Editing a minibinder against a bacterial HEPN domain-containing protein

The surface covered by the binder lay in two adjoining parts of a bacterial HEPN domain-containing protein. One was the N-terminal helix, with an exposed proline and aromatic side chains. The other was a later loop bearing valine, phenylalanine and tyrosine, with lysines nearby.

Target sequence: MNDPQTEFARQWIKKAENDVITARQTLALEDGPTDTPCFHAQQAVEKSLKALLTVNSIVFPYTHDVIALLDMSIDLMAELACFREVCAELSAYGVDVRYPGDFVDPPREDAHSALKVAENITSLIKNKVDRLLANESGGSCKQ

Starting binder, 64 residues: SQKEILESLIKEMEEALKKNPDDPELRFIFQMSQVLAGDEGEPELMKLIIEFAKKVIEEMRKRQ

This is the structural model for those sequences.
């Protein structure tokens, strides 16, 4: 069994990839909802960032604030800095329990943009996490 | 419930940390448990952290 950081990082990535799949499949429905794919896009980014922090043994607060998680993650992965503005936009899709009647469904083009951001960030972070874990297990530091 | 089980384990780990404040695995599991206790939407992660918390507590009991 791997250490807990490895196990949780892999589970966060698995859940993030499931959110990407859900967003993609839902948005592929011609007349499907646009709010649900945006929610899952935000969830994918949130979980991807949590995976990166977890594999580096960095404790993060219980939060849905993608910007807070991103700001903690930039020191670990400088290439994430260019996503700050789009992550701020994405952050609005995470939870909306106070104004259900005031919520306007995102335009479909905005849902497609949110999905693309989620795919990019999740892929970048997965590749980084996979490389870090390969060095630990395949780096043969004990050989 | 899983949340109630985890909150009980968090209290036990907190007491164990008073005796072993520099144990890195205990510290990580304790901190991650606090995060996941607030995240009701991830039952698979909740189950996993409960398993690790029980394991780390059992290992510490063996060392006493």

All structures and changes in binding described here were computed, and none was measured in an experiment.

In the starting model, the binder's second helix ran from target P4 and Q5 across to V59, F60 and Y62. Its third helix set L45, L48, I49 and F52 around target F8, while binder E42 and E44 formed salt bridges with target K47 and K15, respectively. Each candidate was made from the best design so far, called the parent, and compared with it.

Candidate 1 carried L45I, in the third helix, where the leucine had touched target F8, Q11 and W12. The edit was predicted to strengthen binding, and this became the parent. Isoleucine kept the same neighbours, while binder F28 and M32 gained contact with target V59, and binder L36 lost it with target F8. Branching nearer the backbone may have adjusted how the helices sat while keeping the site hydrophobic.

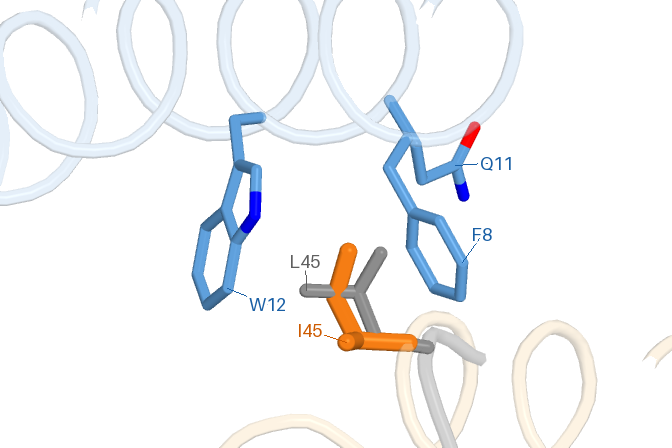
L45I beside target F8, Q11 and W12, with the old side chain in gray, the new one in orange and target residues in blue. These views use one predicted model apiece and draw its polar contacts as dashes; the text follows the consensus of the predictions, so the two can differ.

Candidate 2 combined D39L/I45Y. Binder D39, in the second helix, had only grazed target W12, K50, Y62 and H64, while I45 lay against F8, Q11 and W12. Predicted binding weakened sharply, so the parent stayed. The binder adopted another pose, with L39 on target K15 and Y45 lacking a steady partner. Tyrosine may have been too bulky for the isoleucine's site, though either edit could have driven the move.

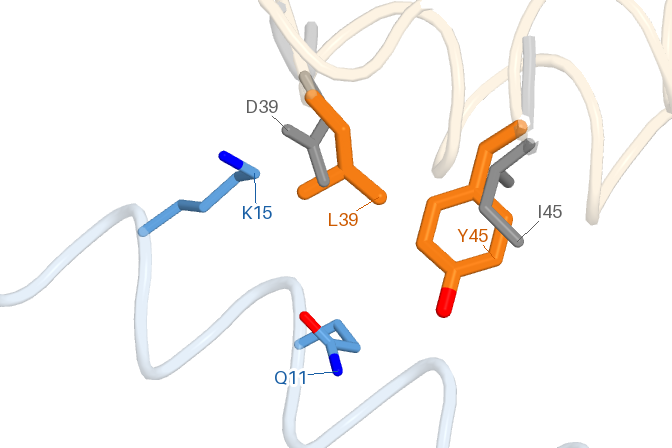
D39L/I45Y near target Q11 and K15, with the parent laid onto the new pose.

In candidate 3, M32E replaced a second-helix methionine that rested on target V59 and F60. This was predicted to weaken binding greatly and was dropped. No reliable pose emerged. The likely cause was the cost of burying a carboxylate against nonpolar side chains.

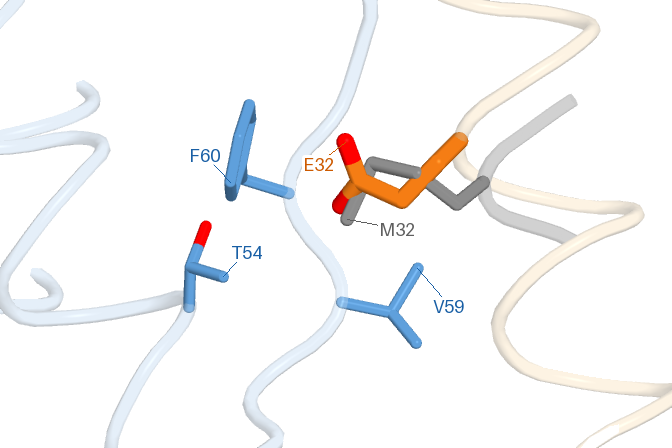
M32E with target T54, V59 and F60.

Candidate 4 was L36S/F52M. Binder L36, in the second helix, had brushed target F8 and W12, and F52 had covered D3, P4, E7 and F8. The pair weakened modelled binding severely and was not kept. The binder could not be placed with confidence, perhaps because it had given up both a nonpolar side chain and a broad aromatic face.

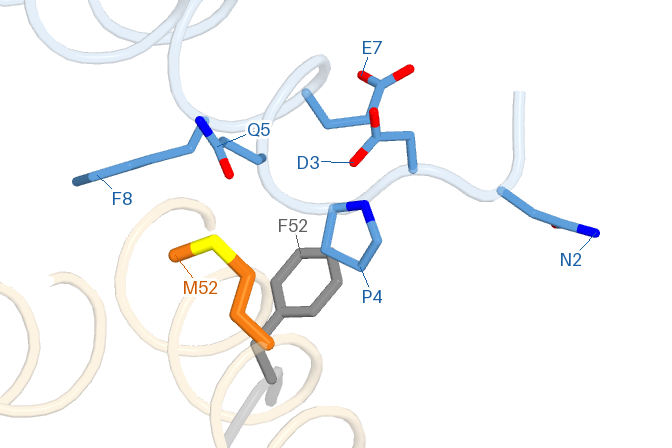
F52M with target N2, D3, P4, Q5, E7 and F8.

Candidate 5 changed the third helix through E44T/L48D. E44 had paired with target K15, and L48 had lain on target E7 and F8. Binding was predicted to weaken by a wide margin, and the parent stood. In the altered pose, neither new residue held a steady contact. Threonine could not replace the salt bridge, and aspartate was probably unwelcome beside the target's acidic E7.

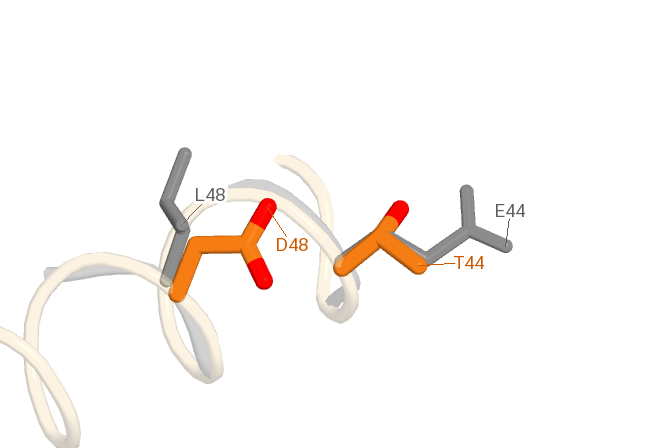
E44T/L48D, with the parent laid onto the new pose and no target residue near enough to draw.

Candidate 6 paired F28T/L48F. Binder F28, in the second helix, had spanned target Q5, S57 and V59, while L48 met E7 and F8. A large predicted weakening ruled it out. The pose changed, bringing T28 onto target F8 and leaving F48 without a steady contact. Threonine was plausibly too short to link the target's helix and loop, but its effect was not isolated.

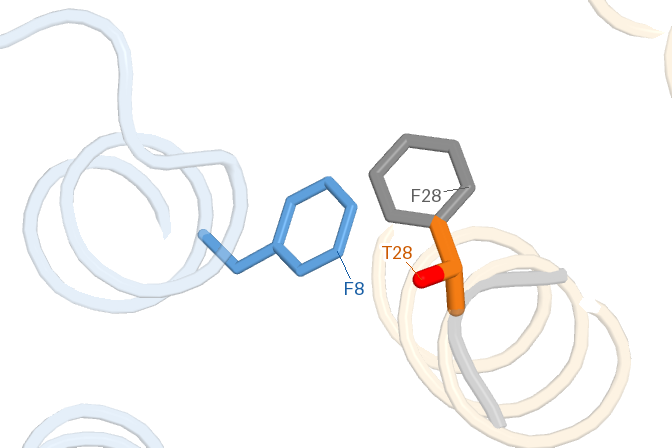
F28T beside target F8, with the parent laid onto the new pose.

Candidate 7 introduced I49A/K55E, both in the third helix. I49 had touched target F8, whereas K55 had no regular partner on the target. Together they were predicted to strengthen binding, and both were carried forward. A49 still met target F8, binder F28, M32 and L36 now reached that ring too, and E55 touched target M1. The smaller alanine may have let the second helix close around F8, although the credit could not be divided between the edits.

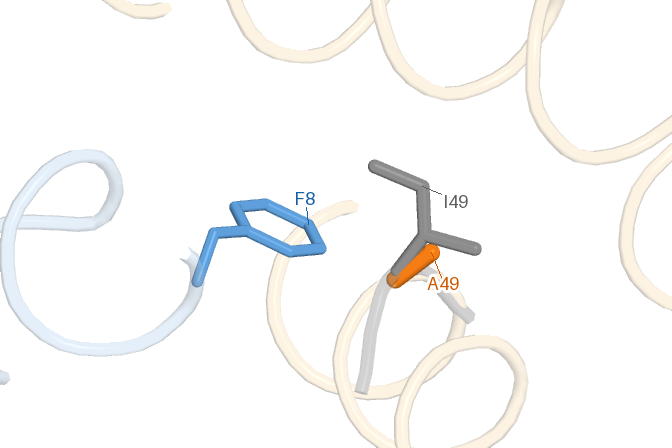
I49A beside target F8.

Candidate 8 tested F28L/A49F. Binder F28 had by now been touching target P4, Q5, F8, S57 and V59, and A49 sat against F8. Computed binding weakened drastically, and the edits were discarded. With no dependable pose, the reason stayed uncertain: a ring at 49 may have crowded target F8, while leucine at 28 offered less surface.

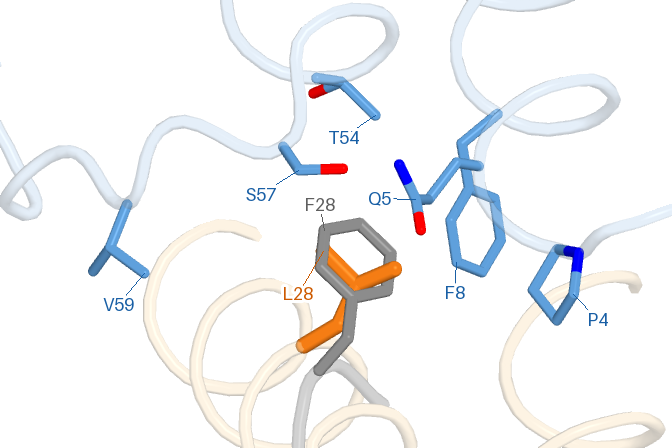
F28L with target P4, Q5, F8, T54, S57 and V59.

Candidate 9, F28D/L48I, replaced the same phenylalanine along with the leucine lying on target E7, F8 and Q11. It was predicted to weaken binding greatly, leaving the parent in place. No trustworthy pose was found. A charge in place of the widely contacting ring seemed the likelier cause, though isoleucine may have contributed.

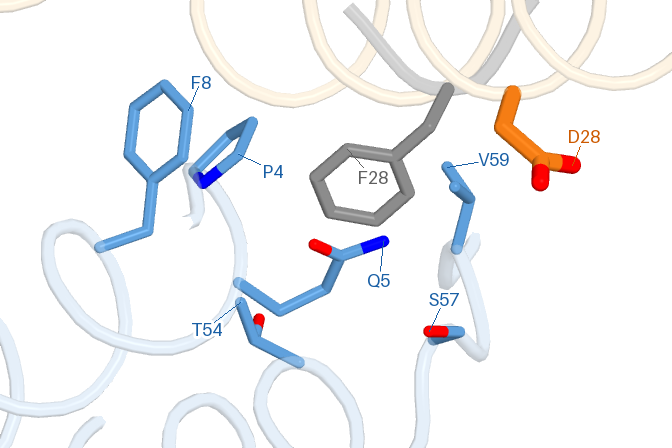
F28D laid onto the parent's pose, with target P4, Q5, F8, T54, S57 and V59.

Candidate 10 carried E25N/L48F. Binder E25, in the second helix, had touched target P4, and L48 had touched E7, F8 and Q11. The prediction was for much weaker binding, and neither edit was retained. Both new residues kept those neighbours, but binder F28 slipped from target S57 and V59 toward T54, and binder L36 left target F8. Extra bulk at 48 may have disturbed the packing, though the local contacts did not explain so large a loss.

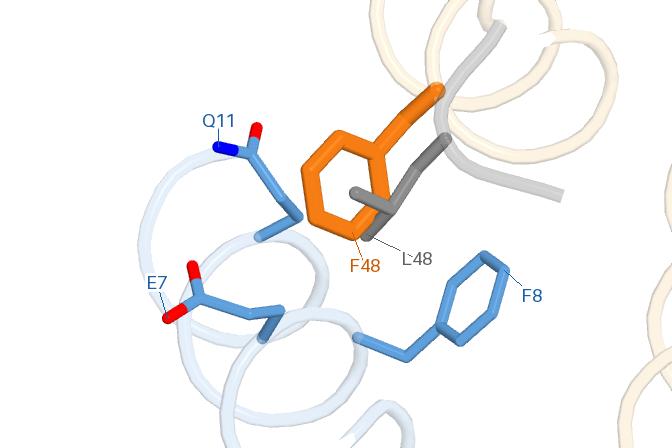
L48F with target E7, F8 and Q11.

Candidate 11 edited both ends of the second helix with E25R/G38Q. E25 had rested on target P4, and G38 had made only glancing contact with target Y62. Predicted binding strengthened, making this the parent. R25 formed a hydrogen bond to the backbone of target N2, and Q38 lay against Y62. Arginine offered a long hydrogen-bond donor and glutamine offered surface and helix stability that glycine lacked, so either could have helped.

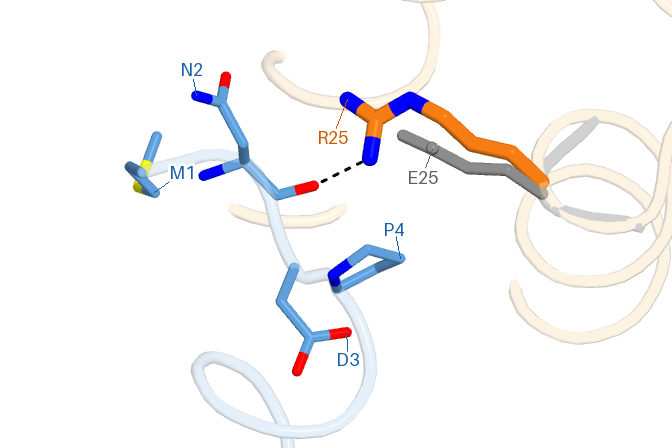
E25R with target M1, N2, D3 and P4.

Candidate 12 was R25L/F52H. R25 had bonded to the backbone of target N2, and F52 had covered target N2, D3, P4, E7 and F8. The pair was predicted to weaken binding markedly and was set aside. L25 touched target P4, while H52 kept P4 and F8 and formed a hydrogen bond to E7. That bond apparently could not make up for the lost backbone bond and the smaller, more polar ring.

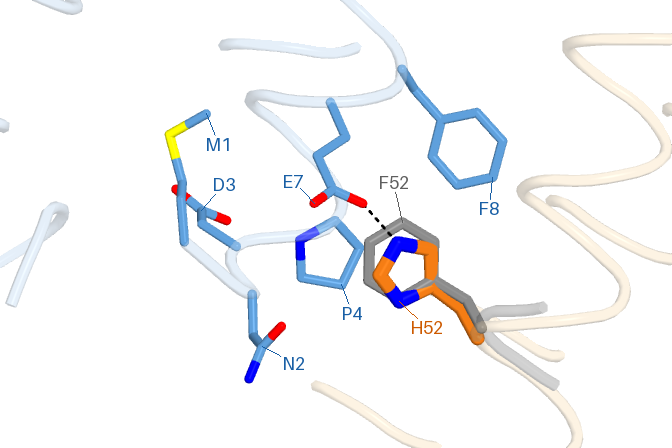
F52H with target M1, N2, D3, P4, E7 and F8.

In candidate 13, L48D/F52W changed two binder residues that shared target E7 and F8, with F52 also reaching N2, D3 and P4. Modelled binding weakened steeply, and the parent was retained. The binder had no convincing placement. Repulsion between the aspartate and target E7 was a plausible cause, which left the effect of tryptophan unknown.

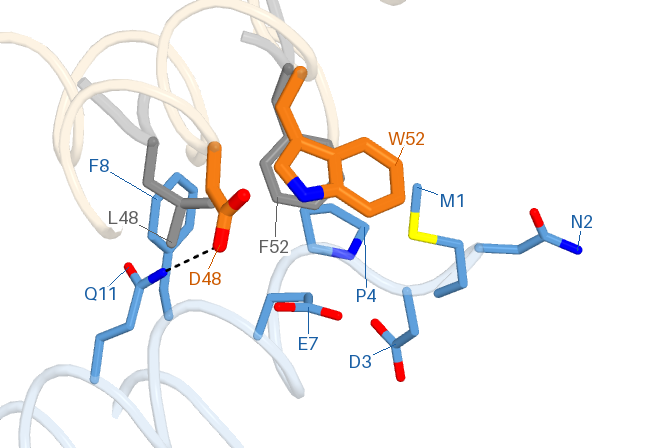
L48D/F52W with target M1, N2, D3, P4, E7, F8 and Q11.

Candidate 14 brought in I45W/L48E, where I45 had met target F8, Q11 and W12, and L48 had met E7 and F8. These edits were predicted to weaken binding severely and went no further. The pose changed, and neither new side chain held onto the target. A bulky ring and a negative charge probably fitted poorly where two aliphatic residues had flanked target F8.

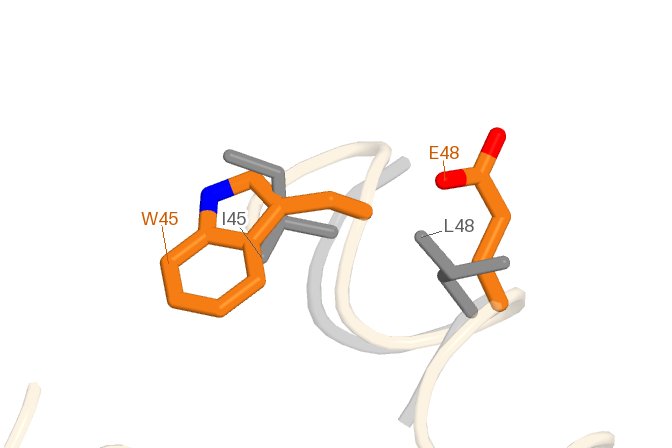
I45W/L48E, with the parent laid onto the new pose and no target residue near enough to draw.

Candidate 15 combined D39N/A49N. In the parent, D39 formed a salt bridge with target K50 and touched Y62, while A49 faced target F8. Binding weakened greatly in the prediction, so both edits were dropped. The asparagines still touched Y62 and F8, respectively, but the salt bridge was gone, binder V35 left target Y62, and binder L36 left target F8. The lost charge, a polar amide against the ring, or both may have been responsible.

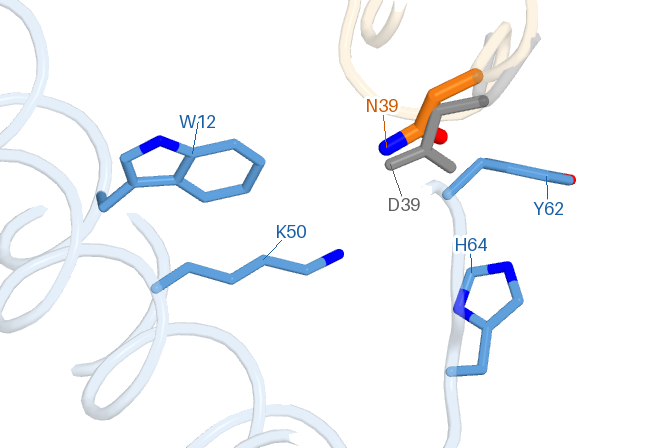
D39N with target W12, K50, Y62 and H64.

Candidate 16 carried F52V alone, replacing the ring that lay across target N2, D3, P4, E7 and F8. It was predicted to weaken binding sharply and was not kept. Valine reached only F8, and binder F28 and M32 lost target P4 and F8, respectively. Hydrophobic character alone seemed insufficient here without the reach of the phenyl ring.

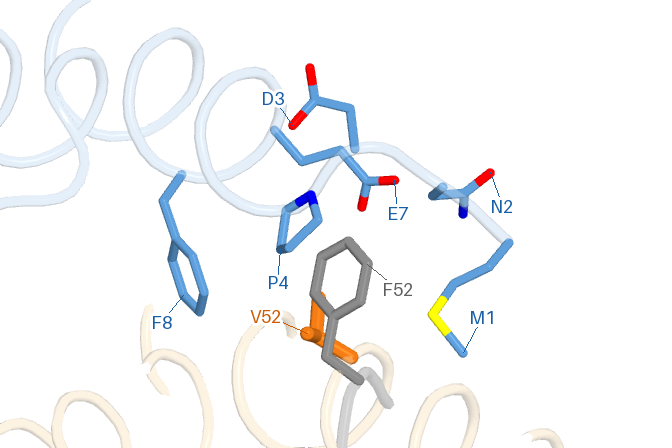
F52V with target M1, N2, D3, P4, E7 and F8.

The best design was candidate 11, carrying E25R/G38Q/L45I/I49A/K55E. It was predicted to bind far more strongly than the start, with a confidently modelled interface.

Final binder: SQKEILESLIKEMEEALKKNPDDPRLRFIFQMSQVLAQDEGEPEIMKLAIEFAKEVIEEMRKRQ

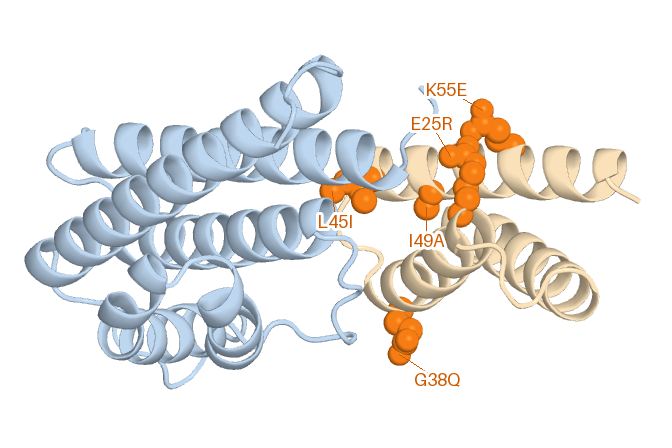
The final complex, with the target in pale blue, the binder in pale orange and side chains that differ from the start as orange spheres.

The predictions favored a close hydrophobic fit around target F8, extending to P4 on one side and V59 and F60 on the other. On the binder, this meant phenylalanine at 28 and 52, methionine at 32, leucine at 36 and 48, isoleucine at 45 and a small alanine at 49. Single edits supported the preferences at 32, 45 and 52, while the rest were inferred from pairs. Around that core, the favored design set R25 against the backbone of target N2 and Q38 against target Y62, with acidic residues at 39, 42 and 44 facing target K50, K47 and K15. The predictions disfavored designs with acids at 28, 32 or 48, smaller side chains at 28 or 52, aromatic bulk at 45, 48 or 49, or no charge at 39 or 44.